Designing a minibinder against a helicase-associated domain from Sinomonas

The target is a helicase-associated domain-containing protein from Sinomonas, and the sequence used may represent a single domain. The site is a largely helical surface on which nonpolar side chains lie among polar and charged ones. The binder, 67 residues long, meets it with two helices.

Target sequence: MDEFMRRVLSRQITDISDAPQANDDAFLASVEGLRNFLSAKGRAPEAFCPDSEEALMGRWLELQKGHARSGTLCEQRRSVLEEILGPDWSIA

Starting binder: SSLSSEERLIILMRAMKANAASSYRTLSRRRAASSEPDEDERELLREIADFIDFVSELLDERAAASS

In silico complex, binder last:
């Protein structure tokens, strides 16, 4: 059990929907889900997969690529995703 | 610290939805303040809205299955 999950259960994060800290914690929780998928499967999750849990992660990743294309992905988030997926993660 | 796999997934989906909603509001405000059209931003807003709907449907399905 990680610290983020405890914060969400206490409603501290979900009650501050636009707060920068809560937004960052939500992003990092999603990244942890991505890391777990990569560890289990050895590949990136696919957005158009019949398995809804893989589709969730895949569509979330597609949103991050969209943010990168439109210049709305902040440097901190870009660096985290590059660490996990490699420097060319957003081109595909 | 004894959360089930299902509870952890629900918490993650709620977090993803909240993050996406925040991104949608931020991007919408940015577009409203901009004098130039940006097709990439318009498409991203649509994709974010579609993602929020997708997650909402999954959350509803799992809530129904557990009742």
């Amino acid at each position: 059990m990680d610290e983020f999950m405890r914060r969400v259960l206490s409603r501290q994060i979900t009650d501050i929907s636009d707060a920068p800290q809560a937004n960052d914690d939500a992003f990092l929780a999603s990244v942890e889900g991505l890391r777990n998928f990569l560890s289990a499967k050895g590949r990136a999750p696919e957005a158009f997969c019949p398995d809804s849990e893989e589709a969730l992660m895949g569509r979330w990743l597609e949103l991050q690529k969209g943010h990168a294309r439109s210049g709305t992905l902040c440097e901190q988030r870009r660096s985290v995703l590059e660490e996990i997926l490699g420097p060319d993660w957003s081109i595909a | 610290s004894s959360l089930s796999s299902e509870e952890r997934l629900i918490i993650l989906m709620r977090a993803m939805k909240a993050n996406a909603a925040s991104s949608y509001r931020t991007l919408s405000r940015r577009r409203a303040a901009s004098s130039e059209p940006d097709e990439d931003e318009r498409e991203l807003l649509r994709e974010i809205a579609d993602f929020i709907d997708f997650v909402s449907e999954l959350l509803d399905e799992r809530a129904a299955a557990s009742s």

All structures and effects described here come from computational prediction, and none is measured.

At the outset, the binder's first helix lays Leu12 against target Ala29 and Ser30, and Met16 against target Ser30, Leu56, Met57 and Trp60. Its second helix sets Phe51 against target Leu56, Arg59, Trp60 and Leu63. Each candidate carries several changes to the binder and is compared with the parent sequence, the best design up to that point.

(1) For Ala15 to Asp, Ser23 to Asp and Arg30 to Gln, the model reports essentially unaltered binding. All three lie in the first helix. Asp15 rests on target Ala26 as alanine does, Asp23 adds a hydrogen bond to target His67, and Gln30 gives up the arginine's glancing contact near target Thr72. The new bond brings no evident net benefit, and the parent sequence stays.

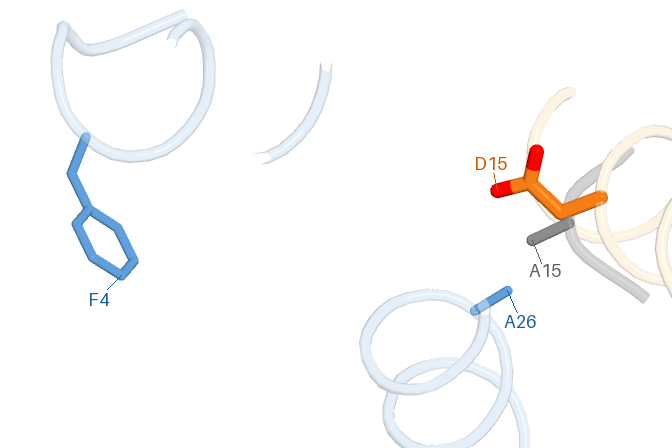
Ala15 to Asp beside target Phe4 and Ala26, with the old side chain gray, the new one orange and target residues blue. Throughout, dashed lines are the polar contacts of just the one model drawn; the text follows the consensus of the predictions, so the two can differ.

(2) Judged against the parent sequence, the candidate with Arg30 to Lys and Phe51 to Asn has a far looser predicted hold. Lys30 hydrogen-bonds to the backbone of target Ser70, but Asn51 keeps only target Arg59 of the ring's partners, and the binder shifts. A small amide probably cannot replace a ring covering leucine and tryptophan side chains.

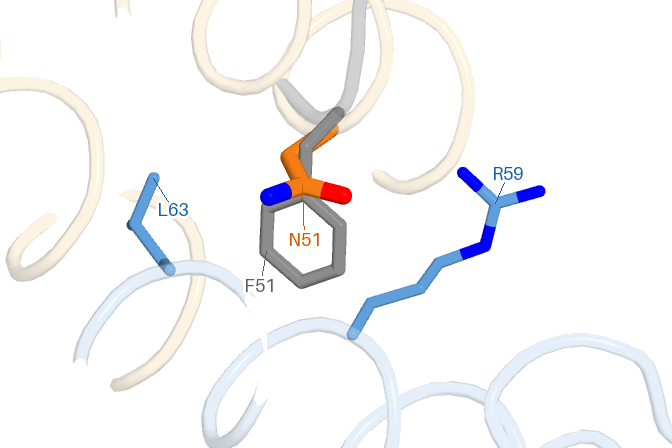
Phe51 to Asn with target Arg59 and Leu63, the old binder overlaid on the new pose.

(3) By the model's reckoning, Leu12 to Trp with Phe51 to Glu makes a much weaker binder. The pose shifts, with Trp12 reaching target Gly33, Leu56 and Met57. Glu51 forms a salt bridge with target Arg59 but loses target Leu56 and Trp60. Ion pairing appears a poor substitute for nonpolar coverage here, although the bulky tryptophan may share responsibility.

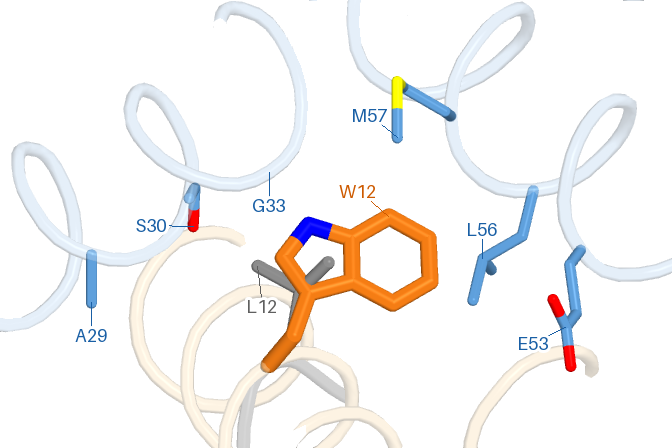
Leu12 to Trp among target Ser30, Gly33, Leu56 and Met57, the old binder overlaid on the new pose.

(4) Thr26 to Ser with Arg42 to Ser is predicted to strengthen binding. Neither position, one in each helix, has a steady target contact before or after, so the effect seems indirect. Elsewhere, binder Leu12 gains target Leu56 and Met57, and binder Asn19 hydrogen-bonds to target Trp60. Binder Ala15 leaves target Ala26, and binder Arg62 loses its salt bridge to target Glu53. This candidate becomes the parent sequence.

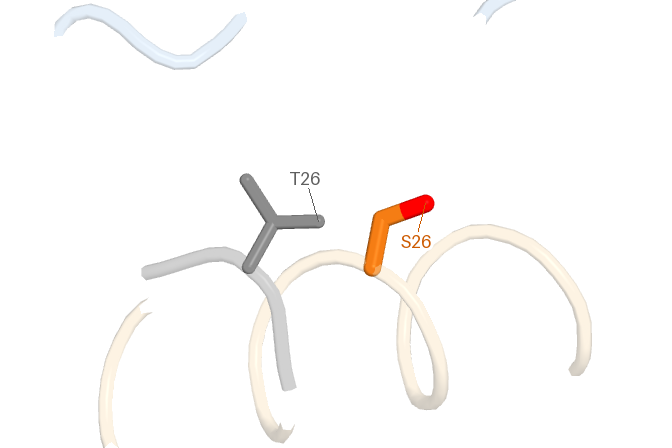
Thr26 to Ser, with no target residue near enough to draw.

(5) Together, Leu12 to Phe, Ser22 to Ala and Arg25 to Gln lower predicted affinity sharply. Leucine fits against target Gly33, Leu56 and Met57, whereas the ring lies on target Glu32 and Gly33. Ala22 picks up target Asn23, and position 25 stays free. Losing the leucine's nonpolar partners is the likeliest cause.

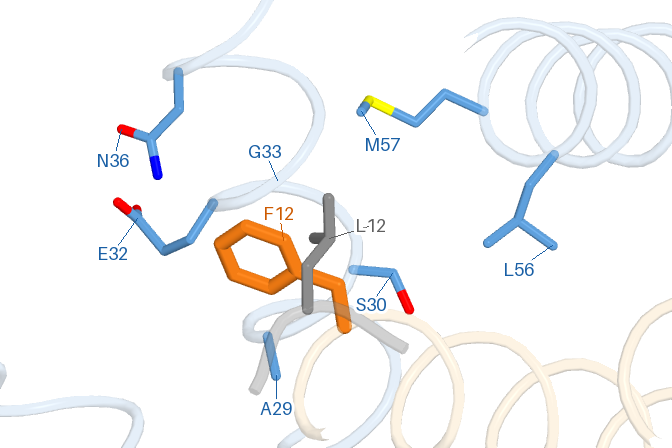
Leu12 to Phe near target Glu32, Gly33, Leu56 and Met57.

(6) With Leu12 to Ile, Arg30 to Gln and Phe54 to Leu, expected affinity is compromised. Ile12 retains only target Gly33, Gln30 loosens contact with target Thr72, and Leu54, in the second helix, loses target Ala55. Isoleucine is as nonpolar as leucine but branches nearer the backbone, which suggests that shape matters at position 12. The three effects cannot be separated.

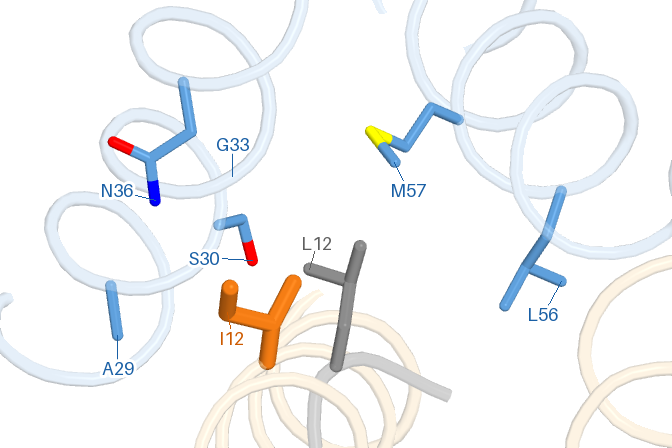
Leu12 to Ile near target Gly33, Leu56 and Met57.

(7) For Arg25 to Glu and Arg31 to Leu, the model reports impaired binding. Neither first-helix position engages the target steadily in either design. The binder becomes more negative overall, but the contacts do not explain the decline.

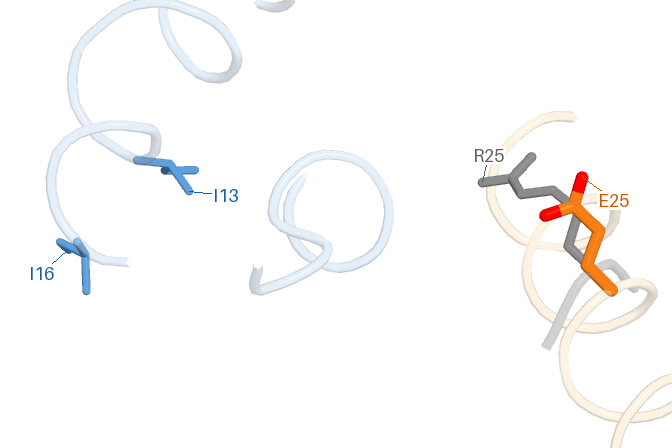
Arg25 to Glu, with target Ile13 and Ile16.

(8) The candidate with Leu9 to Phe, Ala20 to Glu and Ser22 to Ala has a far looser computed hold than the parent sequence, and no reliable pose emerges. In the parent, Leu9 lies against target Glu53, Ala20 grazes target Leu63, and Ser22 is free. A larger ring, or a charge beside the target leucine, could disrupt the fit.

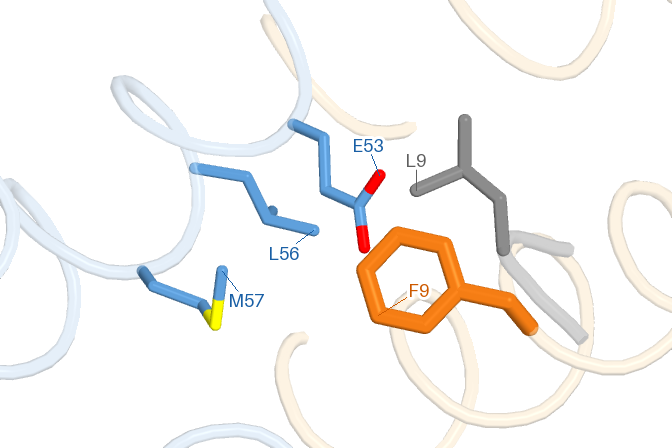
Leu9 to Phe overlaid on the earlier pose, with target Glu53, Leu56 and Met57.

(9) As modelled, Arg25 to Met with Phe54 to Tyr gives about as good a binder as the parent sequence, which is retained. Position 25 remains out of contact. Tyr54 keeps target Arg59 but releases target Ala55 and Leu56, while binder Leu58 leaves target Ser52. This end of the second helix seems to tolerate some loss of packing.

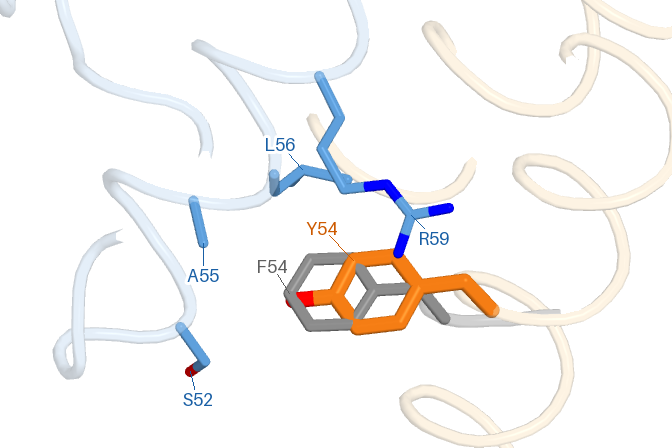
Phe54 to Tyr near target Ala55, Leu56 and Arg59.

(10) Ala20 to Pro with Leu44 to Phe is expected to weaken binding greatly, and the binder cannot be placed with confidence. In the parent, Ala20 skims target Leu63, and Leu44 covers target Leu63, Gly66 and His67. Proline lacks the backbone amide hydrogen that a helix needs, so distortion of the first helix is plausible.

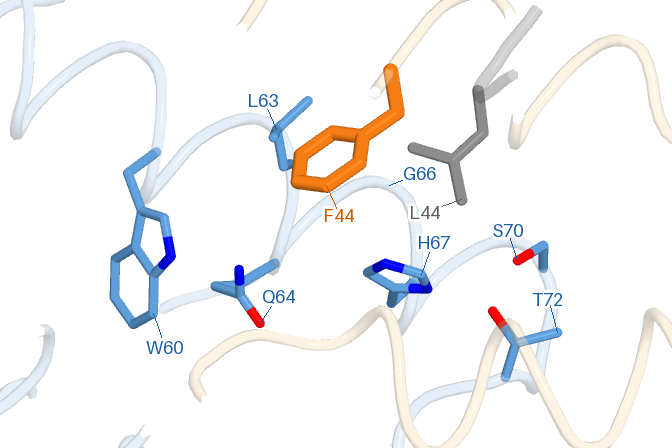
Leu44 to Phe overlaid on the earlier pose, with target Leu63, Gly66 and His67.

(11) The combination of Asn19 to Asp, Arg25 to Glu and Ser56 to Thr raises predicted affinity. Asp19 packs less against target Trp60 but keeps the hydrogen bond to it, stays on target Ala26 and Phe27, and adds a salt bridge to target Arg77. Binder Glu25 and Thr56 make no steady contact, though binder Val55 now meets target Leu56. Adding a complementary charge with almost no change in shape is the probable, though not isolated, source of the gain. This candidate becomes the parent sequence.

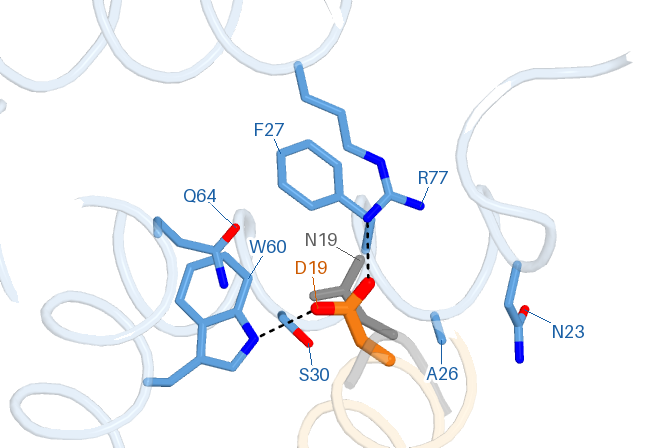
Asn19 to Asp with target Ala26, Phe27, Trp60 and Arg77.

(12) With Met13 to Arg and Leu27 to Phe, computed affinity is severely compromised. Like the methionine, Arg13 only brushes target Leu56, and it also grazes target Ser52. Phe27 sits more fully on target Thr72, while binder Leu12 loses target Ser30. Charge beside the nonpolar patch may be costly, but these small contact differences hardly explain so large a fall.

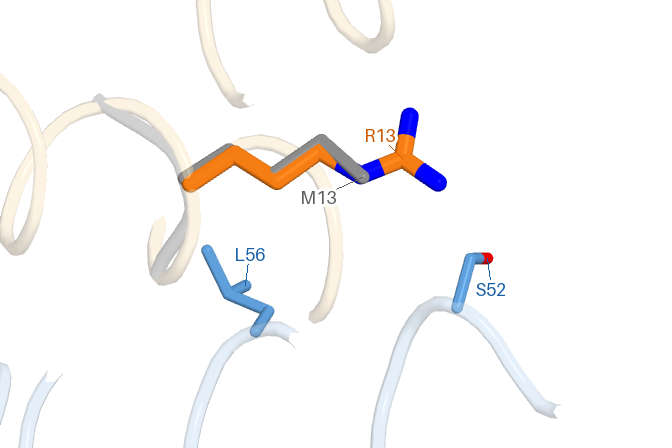
Met13 to Arg with target Ser52 and Leu56, the old binder overlaid on the new pose.

(13) For Leu44 to Phe and Leu58 to Ile, the model reports impaired binding. Phe44 adds target Leu63 to the leucine's contacts with target Gly66 and His67, but binder Ile48 loses that same Leu63. Ile58 no longer reaches target Ser52. The ring seems to displace a neighbour rather than extend the interface. A pose survives with Phe44 here, which points to proline as the greater problem in candidate 10.

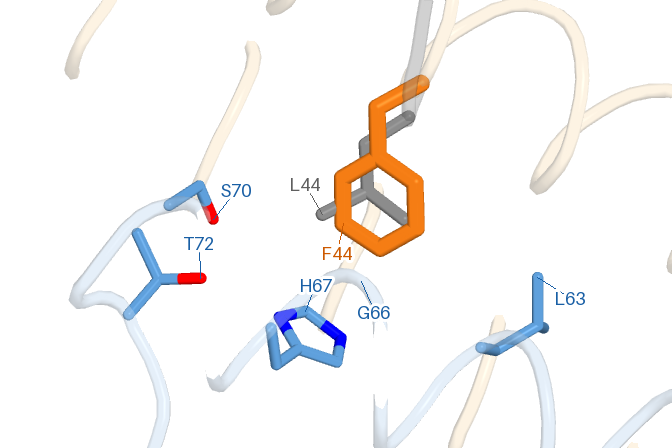
Leu44 to Phe beside target Leu63, Gly66 and His67.

(14) Against the parent sequence, the candidate with Asp19 to Tyr, Ala20 to Asn and Arg29 to Ile has a far looser predicted hold, with no dependable pose. Tyrosine removes the charge that pairs with target Arg77 and may crowd target Trp60. Asn20 enlarges the side chain beside target Leu63, and Ile29 replaces an arginine that only skims target Thr14. The first two changes are the likelier causes.

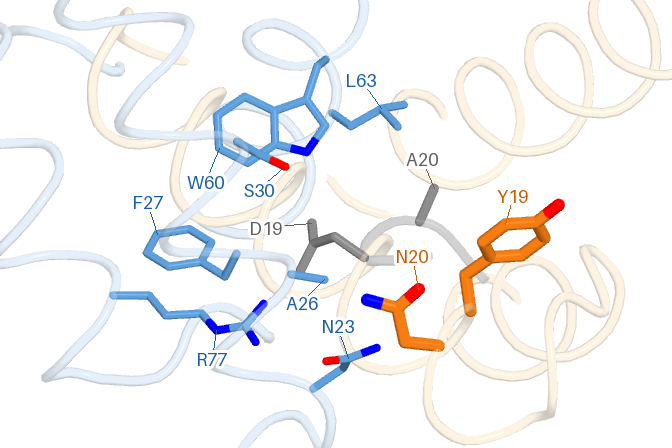
Asp19 to Tyr and Ala20 to Asn overlaid on the earlier pose, with target Phe27, Trp60, Leu63 and Arg77.

(15) By the model's estimate, Leu27 to Gln with Arg62 to Asn makes a weaker binder. Where leucine only grazes target Thr72, Gln27 hydrogen-bonds to it and also meets target His67. Asn62 loses a faint contact with target Ser52. The contacts do not account for the decline, though a bond at the rim may gain little in competition with water.

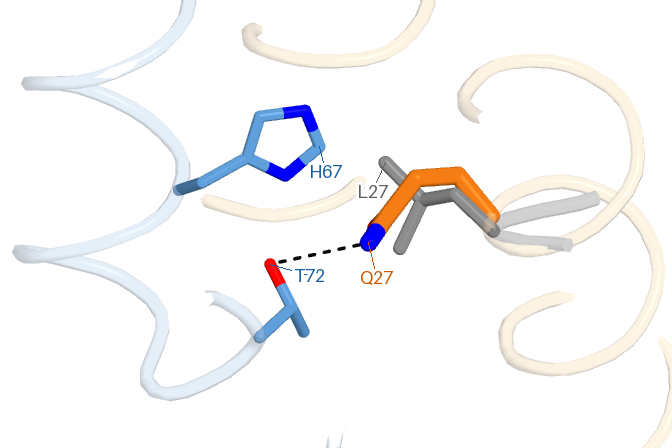
Leu27 to Gln with target His67 and Thr72.

(16) Glu41 to Asp, Phe51 to Trp and Leu58 to Phe together are predicted to weaken binding. Trp51 keeps the phenylalanine's partners and hydrogen-bonds to the backbone of target Leu56, which Phe58 also reaches. Asp41 remains marginal near target Ser70. However, binder Leu12 and Met16 both lose target Leu56, and binder Phe54 loses target Ala55. The larger rings apparently gain their contacts at their neighbours' expense.

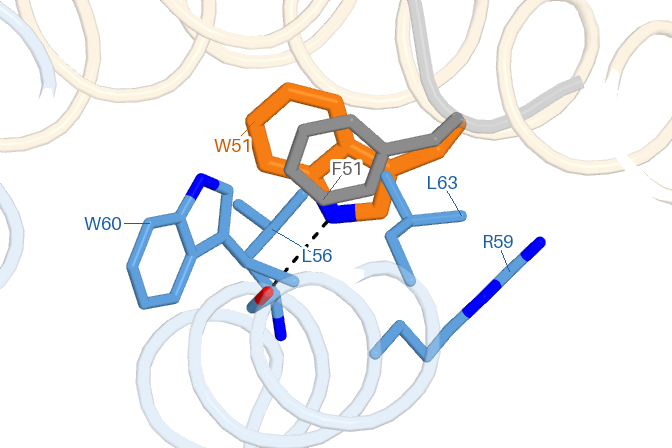
Phe51 to Trp among target Leu56, Arg59, Trp60 and Leu63.

The best design is candidate 11, which carries Thr26 to Ser, Arg42 to Ser, Asn19 to Asp, Arg25 to Glu and Ser56 to Thr. Its interface is confidently modelled, and its predicted binding is far better than that of the starting binder.

Final binder: SSLSSEERLIILMRAMKADAASSYESLSRRRAASSEPDEDESELLREIADFIDFVTELLDERAAASS

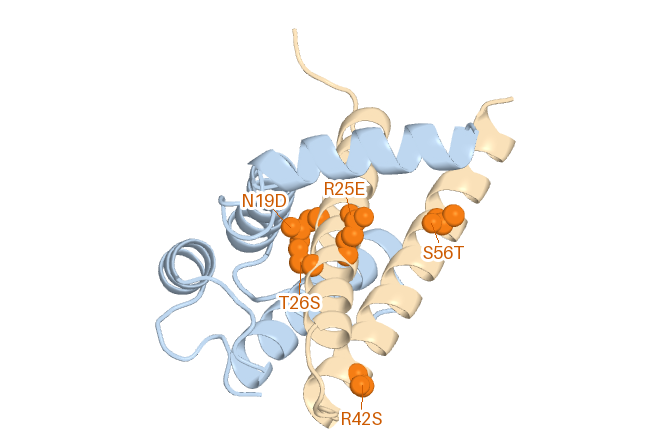
The final complex, with the target pale blue, the binder pale orange and side chains that differ from the start as orange spheres.

The predictions favor a nonpolar core around target Leu56, Met57, Trp60 and Leu63, covered by leucine at binder position 12, methionine at 16 and phenylalanine at 51. Aliphatic residues at binder positions 44, 48, 55 and 58 extend it, and position 54 accepts phenylalanine or tyrosine. Beside this core, they favor aspartate at binder position 19, pairing with target Trp60 and Arg77, and alanine at 20, since every candidate replacing that alanine lacks a reliable pose.

They disfavor polar replacements for binder Phe51, a different shape at 12, charge at 13, proline within the first helix, and larger rings that displace neighbours. Extra hydrogen bonds near target His67, Ser70 and Thr72 bring no evident gain. Because every candidate combines changes, these preferences remain inferences about individual positions.